Scientist: The target is a carboxypeptidase regulatory-like domain-containing protein from a Flavobacteriales bacterium: MIRSLPFLFLLVPLSALRAQDTLRVQVYGAVVHAVTDLPVLEALVEWYDADGHRQAVNQTNNEGRYAFFVRTTGELELRVSENGFEPYNERLSVTPGESAREFTIRLVPK

The starting antibody Fv, numbered sequentially along its heavy (H:) and light (L:) chains, is: VH: EVQLQESGAELMKPGASVKISCKATGYSITSYPIEWIKQRPGHSLEWIGEIDPYSGSSYYNEKVKGKVTFTADASSNTAYMQLSSLTSEDSAVYYCARIDKNGVYWGQGTTLTVSS VL: DIELTQSPATLSVTPGDSVSLSCRASQSLFGSFHWYQQKSHESPRLLIKYADRLQSGIPSRFSGSGSGTDFTLSINSVETEDFGVYFCQQLELLPFTFGGGTKLDIK

Backbone model:
């Protein structure tokens, strides 16, 4: 549910905007069971840059939601995994000037 | 059970190169990235970088750029870190580790001593 | 790079005391944040993952809390096996930095 508040989607502090490693885009959303639409809790959420470097390791919260900052524009790869589900991989493009991108992930049960 | 077994302690002279191994058992190393972490005596942990067999690429902390090279050999199920042009600043315990959805698995550490 | 500042550097306590160890990040985090314990001559051991989730096999006297820039590891009623060094790590932005550590000593 997009109206379920991601806990950090509005909270980029001004000091973070001045940091040497400037974060530009918040990528956030829910991880849900592809059939039931129930949230998938504690799923591992990782993102990789275009060169294949893992940029962050995160886990869905008690509402099945995740958030991370993408420090570069361009193509990224989202990888999501959880026991009992097929691994999920998705390529996204982050454009210059974007401040946030919501993306809901549907995990297919094994 | 997942285990990471590192190679034994090394005593090296300045200017030499050394290759530390990290052998995985209980899974294929091609299934998860391997982290490398440095700890100098009396100092905190320093993340050196990561080799990701899924993407086939490596990321190096800028502080070690040009010092380290990561490789992996699927047939022996072993990851490697090579350190070049050794100095006394390279004397440390080096860990390999695996971060996954269930936690973090650590190797036992390899002590490297660089002494003139 | 995200700096993690741990305080205090050393904390001396008597078994049975309750303690809190602080780790402050140089920028706001979403919670990809781990706490480790390291005893002499051992590899680090994961205690708390993702800021507040207890790792399987870790005693319930350990807990984690915090968000944004301020994170806390709490030990309720310290036991003698708890003495050692505690490190925080963030896994949200490369490089995946560690804090400087807090040594927990017997008083």

Colleague: Every structure and every effect on binding here is a computational prediction, not a measurement.

Scientist: Does phenylalanine in place of H:Tyr54, with methionine in place of H:Ser57, improve affinity?

Colleague: No, predicted affinity drops sharply. In CDR-H2, the tyrosine rests against the target's Arg79, and the serine hydrogen-bonds to the backbone of Asp51 and Gly52. The variant has no reliable placement, and either lost hydroxyl could matter.

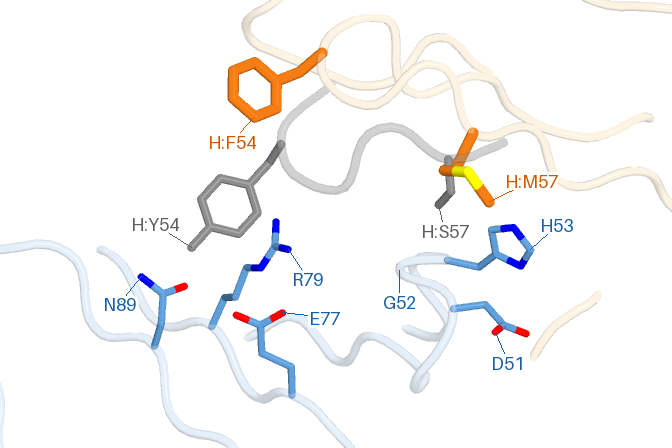
Phenylalanine at H:54 and methionine at H:57 near Asp51, Gly52 and Arg79, with old side chains gray, new ones orange and target residues blue. Throughout, dashed lines are the polar contacts of just the one model drawn; the text follows the consensus of the predictions, so the two can differ.

Scientist: Does valine in place of L:Leu94 leave affinity intact?

Colleague: It actually raises predicted affinity greatly, so this becomes the reference. Both residues touch the target's Gln55 and bond to Arg71 through their backbone, but valine adds a backbone-to-backbone hydrogen bond with Gln55. Its shorter, beta-branched side chain may help CDR-L3 line up along that strand.

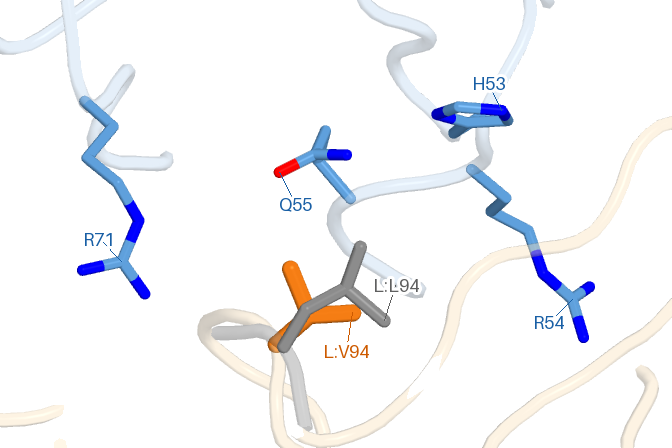
Valine at L:94 with Gln55 and Arg71.

Scientist: What's your verdict on serine in place of L:Gln27 plus glycine in place of L:Tyr50?

Colleague: A predicted hindrance. The glutamine's hydrogen bond to the target's Arg24 goes, as does the tyrosine's packing against Asn58 and Gln59. Neither replacement keeps a lasting contact. L:Phe30 also shifts from Gln26, Phe68 and Phe69 toward Arg65 and Tyr66, so the cost may be shared.

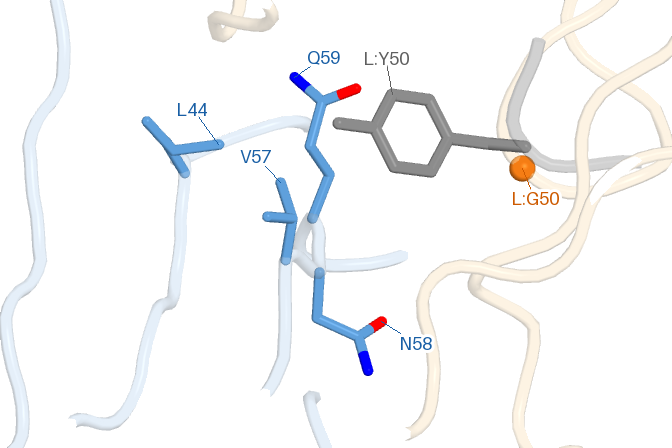
Glycine at L:50 with Asn58 and Gln59.

Scientist: Does alanine in place of H:Lys101 improve affinity?

Colleague: No, computed affinity falls steeply. This CDR-H3 lysine lies against the target's Leu44 and forms a salt bridge with Glu82. Alanine still touches Leu44, which points to the charge pair as the important loss.

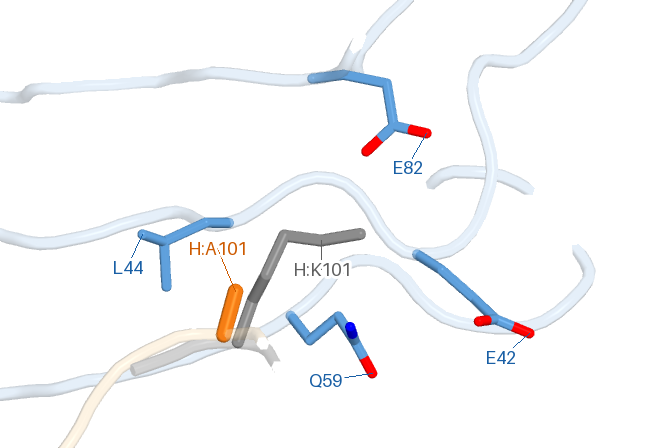
Alanine at H:101 with Leu44 and Glu82.

Scientist: Is affinity intact with asparagine in place of H:Ser55 and valine in place of L:Phe30?

Colleague: No, modelled affinity drops. Neither residue at H:55 holds a contact. The CDR-L1 phenylalanine spans the target's Gln26, Ala67, Phe68 and Phe69, whereas valine reaches only Ala67 and Phe69. Thinner coverage may outweigh a new backbone hydrogen bond from H:Lys101 to Gln59, though neither mutation is isolated.

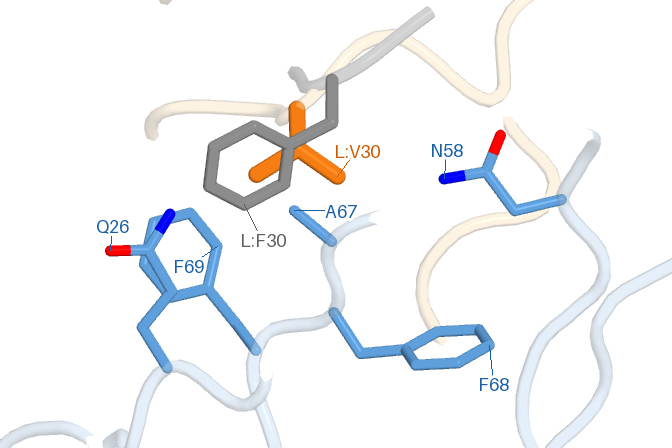
Valine at L:30 with Gln26, Ala67, Phe68 and Phe69.

Scientist: Is isoleucine in place of L:Phe96 a help, a hindrance or neither?

Colleague: A major predicted hindrance. The ring covers the target's Gln55, Ala56 and Val57, and with isoleucine no dependable complex emerges. Hydrophobicity alone seems insufficient, and this strand probably needs a broad, flat partner.

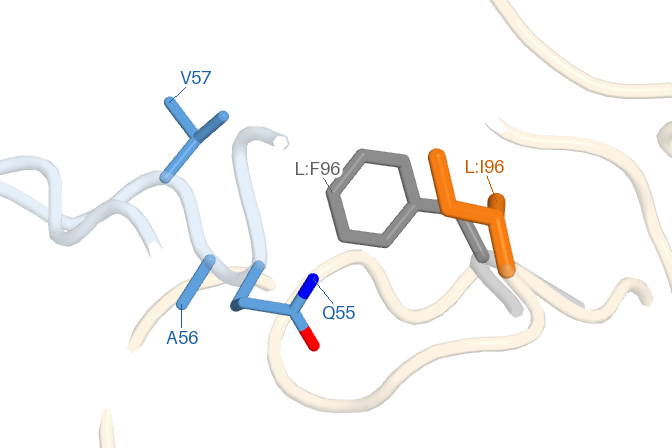
Isoleucine at L:96, overlaid on the reference pose near Gln55, Ala56 and Val57.

Scientist: Does affinity improve with valine in place of L:Leu91 and histidine in place of L:Val94?

Colleague: No, expected affinity plunges. The original residues lie against the target's Val57 and Gln55 respectively, each pairing backbone to backbone. The variant's position is uncertain, and either change of shape could upset that pairing.

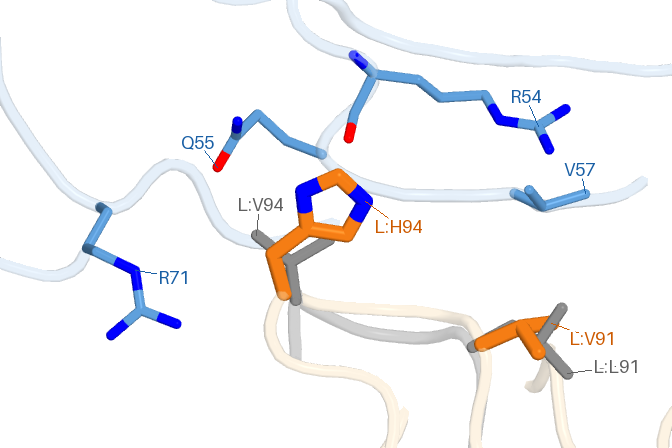
Valine at L:91 and histidine at L:94, overlaid on the reference pose near Gln55, Val57 and Arg71.

Scientist: Does tyrosine in place of L:Pro95 preserve affinity?

Colleague: No, predicted affinity drops heavily. Proline only grazes the target's Arg71, so contacts don't explain why the variant finds no convincing fit. Its constrained backbone may hold CDR-L3 in shape for its neighbours.

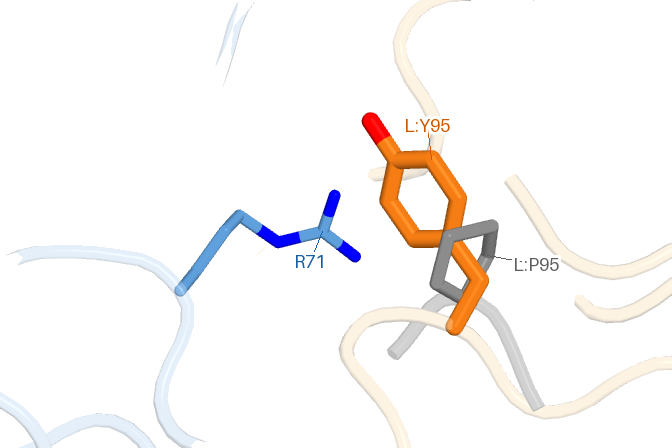
Tyrosine at L:95, overlaid on the reference pose near Arg71.

Scientist: How do you judge histidine in place of H:Pro33 with alanine in place of H:Ser58?

Colleague: A predicted help, and the new reference. In CDR-H1, histidine keeps proline's contact with the target's Arg54 and also reaches Tyr48. Alanine retains serine's backbone hydrogen bond to His53, which needs no hydroxyl. Elsewhere, L:Arg53 settles against Gln59 while L:Phe30 leaves Gln26 and Phe68. Histidine's reach is a plausible cause, but the mutations come together.

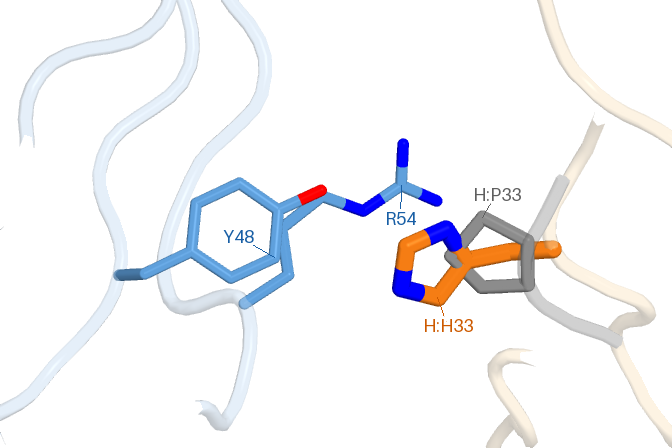
Histidine at H:33 with Tyr48 and Arg54.

Scientist: Do leucine in place of H:His33 and lysine in place of L:Tyr50 improve affinity?

Colleague: No, computed affinity is far lower. Leucine keeps the target's Arg54 but loses Tyr48. Lysine keeps Gln59 and bonds to Thr60's backbone, but gives up Asn58. L:Arg53 trades Gln59 for a salt bridge with Glu42, and L:Ser32 loses its hydrogen bond to Asn58. The new polar contacts apparently can't make up for these losses.

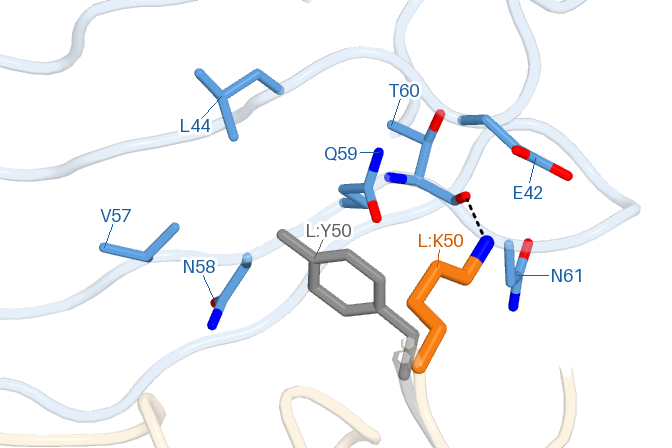
Lysine at L:50 with Asn58, Gln59 and Thr60.

Scientist: Does affinity survive valine in place of L:Phe30 and lysine in place of L:Val94?

Colleague: No, modelled affinity collapses. In this reference, L:Phe30 touches the target's Ala67 and L:Val94 pairs with Gln55. The variant can't be placed with confidence. An earlier variant with valine at L:30 still docked, so I suspect the long, charged lysine, without proof.

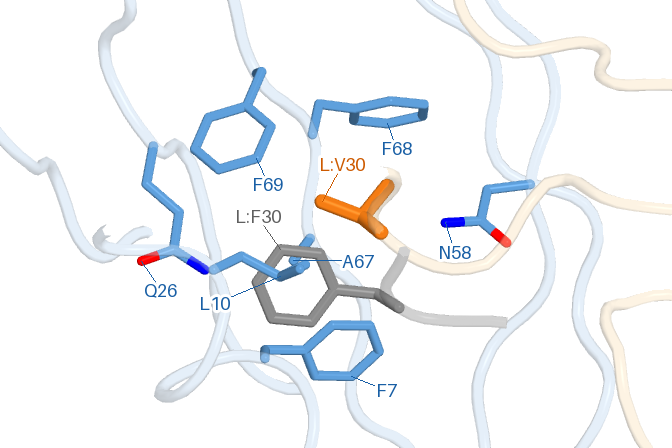
Valine at L:30 with Ala67, Phe68 and Phe69.

Scientist: What's the verdict on asparagine in place of H:Tyr59 plus glutamate in place of L:Ser32?

Colleague: A large predicted hindrance. The tyrosine leans on the target's His53, while the serine hydrogen-bonds to Asn58 and Val57's backbone. No trustworthy arrangement remains. Losing the ring or crowding a charge against the strand could each be responsible.

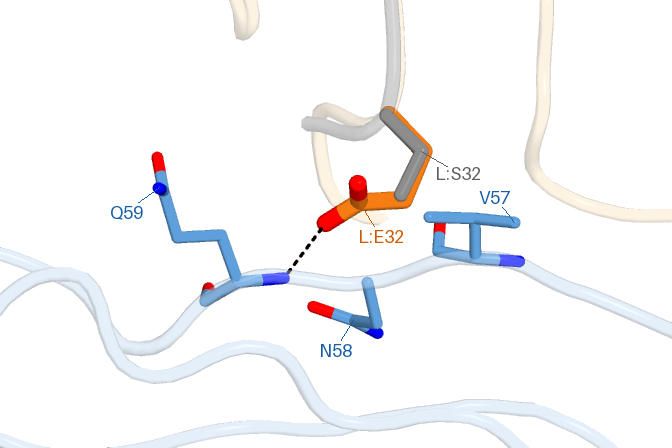
Glutamate at L:32 with Val57, Asn58 and Gln59.

Scientist: Is affinity better with threonine in place of H:Lys101 and arginine in place of L:Tyr50?

Colleague: No, predicted affinity drops. Threonine touches the target's Gln59 but gives up lysine's contacts with Leu44, Glu82 and Asn83. Arginine bonds to Gln59 but loses Asn58, and L:Arg53 again swaps Gln59 for a salt bridge with Glu42. The loss is milder than with alanine alone at H:101, so the new contacts may partly compensate.

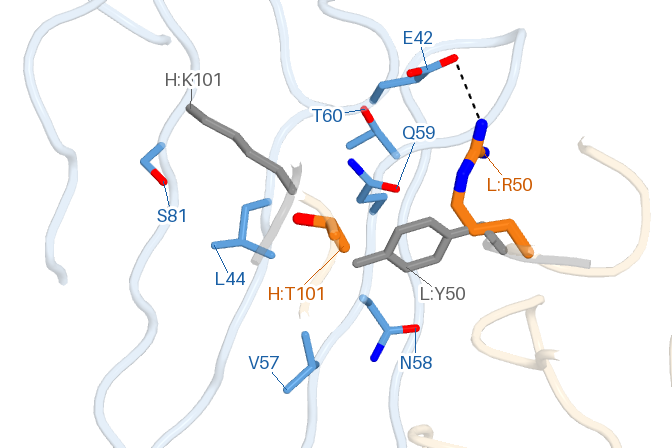
Threonine at H:101 and arginine at L:50 with Leu44, Asn58 and Gln59.

Scientist: Do leucine in place of H:Ile99 and alanine in place of L:Leu93 leave affinity intact?

Colleague: Expected affinity actually increases, making this the reference. Neither residue at H:99 engages the target steadily. Alanine keeps Arg71 but lets go of Gln55. L:Gln27 now bonds to Arg71, and L:Phe30 regains Gln26 and adds a backbone bond to Asn58, although L:Ser32's bond to Asn58 and L:Arg53's packing against Gln59 go. Less bulk at L:93 may let CDR-L1 settle, but H:99 could contribute indirectly.

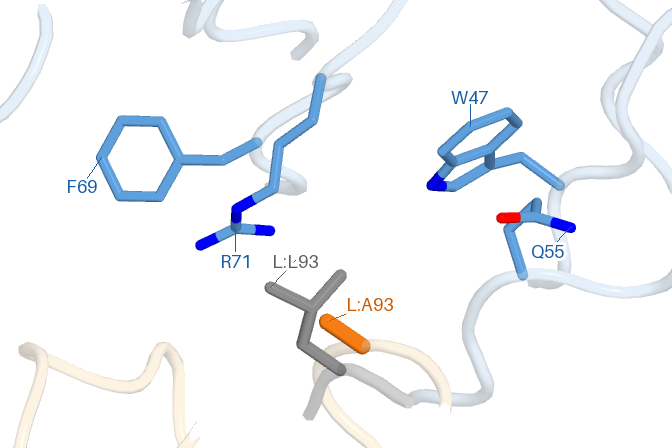
Alanine at L:93 with Gln55 and Arg71.

Scientist: Does methionine in place of L:Ser32 help, hinder or neither?

Colleague: It hinders severely in the prediction. Serine sits against the target's Asn58 and bonds to Val57's backbone, whereas methionine leaves the binding mode unresolved. Together with the glutamate variant, that suggests little room here.

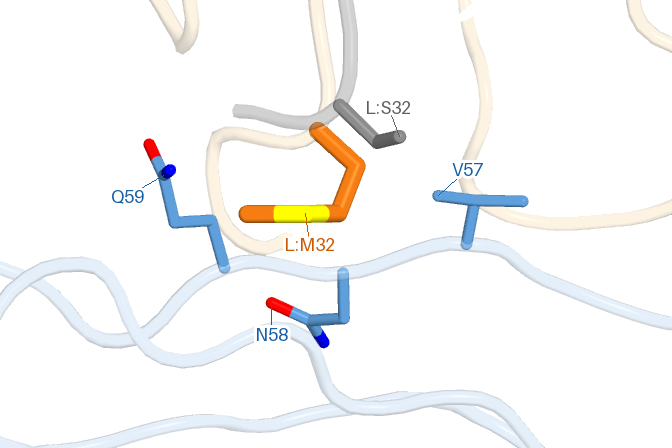
Methionine at L:32 with Val57 and Asn58.

Scientist: Do alanine in place of L:Ser32 and aspartate in place of L:Glu92 improve affinity?

Colleague: No, predicted affinity is about steady, and the reference stays. Alanine loses the target's Asn58 but bonds to Val57 backbone to backbone. Aspartate forms a salt bridge with Arg71, which glutamate only brushes. Small size may matter more than a hydroxyl at L:32, though a gain could be masking a loss.

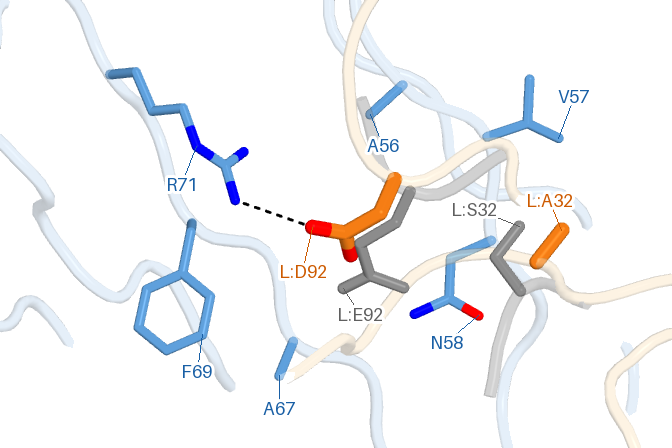
Alanine at L:32 and aspartate at L:92 with Val57, Asn58 and Arg71.

Scientist: Is affinity intact with threonine in place of L:Asp52 and aspartate in place of L:Glu92?

Colleague: Yes, computed affinity is essentially unchanged, so the reference stays. Neither residue at L:52 holds on to the target. Aspartate at L:92 merely skims Gln55 and Ala56 this time, so its salt bridge to Arg71 seems undependable.

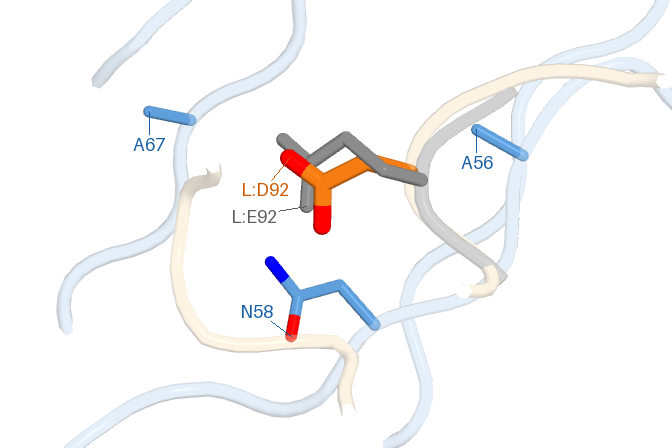
Aspartate at L:92 with Ala56, Asn58 and Ala67.

Scientist: Which design is best overall?

Colleague: The one carrying H:His33, H:Ala58, H:Leu99, L:Ala93 and L:Val94. Its modelled interface is confident, and its predicted binding is far better than the start's: VH: EVQLQESGAELMKPGASVKISCKATGYSITSYHIEWIKQRPGHSLEWIGEIDPYSGSAYYNEKVKGKVTFTADASSNTAYMQLSSLTSEDSAVYYCARLDKNGVYWGQGTTLTVSS VL: DIELTQSPATLSVTPGDSVSLSCRASQSLFGSFHWYQQKSHESPRLLIKYADRLQSGIPSRFSGSGSGTDFTLSINSVETEDFGVYFCQQLEAVPFTFGGGTKLDIK

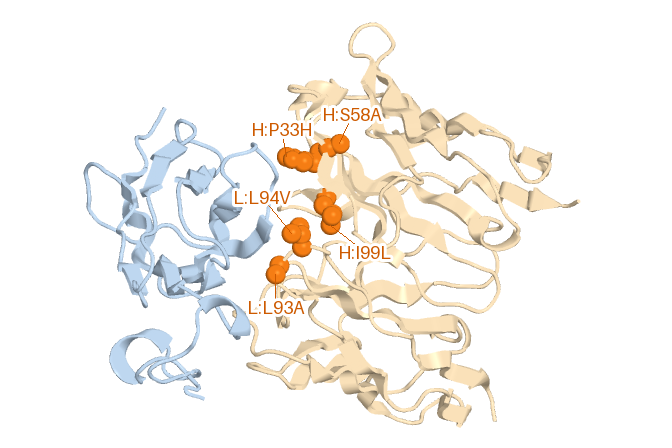
The final complex, with the target pale blue, the binder pale orange and side chains that differ from the start as orange spheres.

Scientist: What does this target want from a binder?

Colleague: The predictions favor a close fit along the target's strand from Gln55 to Gln59. That means backbone pairing from L:Leu91 and a compact L:Val94, an aromatic ring at L:96, proline at L:95 and a small residue at L:32. Less firmly, they favor rings at L:30 over Ala67 to Phe69, at L:50 against Asn58 and Gln59, and at H:59 against His53, plus alanine at L:93.

On the heavy chain, they favor a positive charge at H:101 for Glu82. The target's Arg54 pairs with H:Glu35 and H:Glu50, neither of which is varied here, while H:His33 spans Arg54 and Tyr48.

Avoid long side chains at L:32, and probably bulky or charged ones at L:94. Avoid losing the L:96 ring, the L:95 proline or the H:101 charge, and don't assume that an extra salt bridge means tighter predicted binding.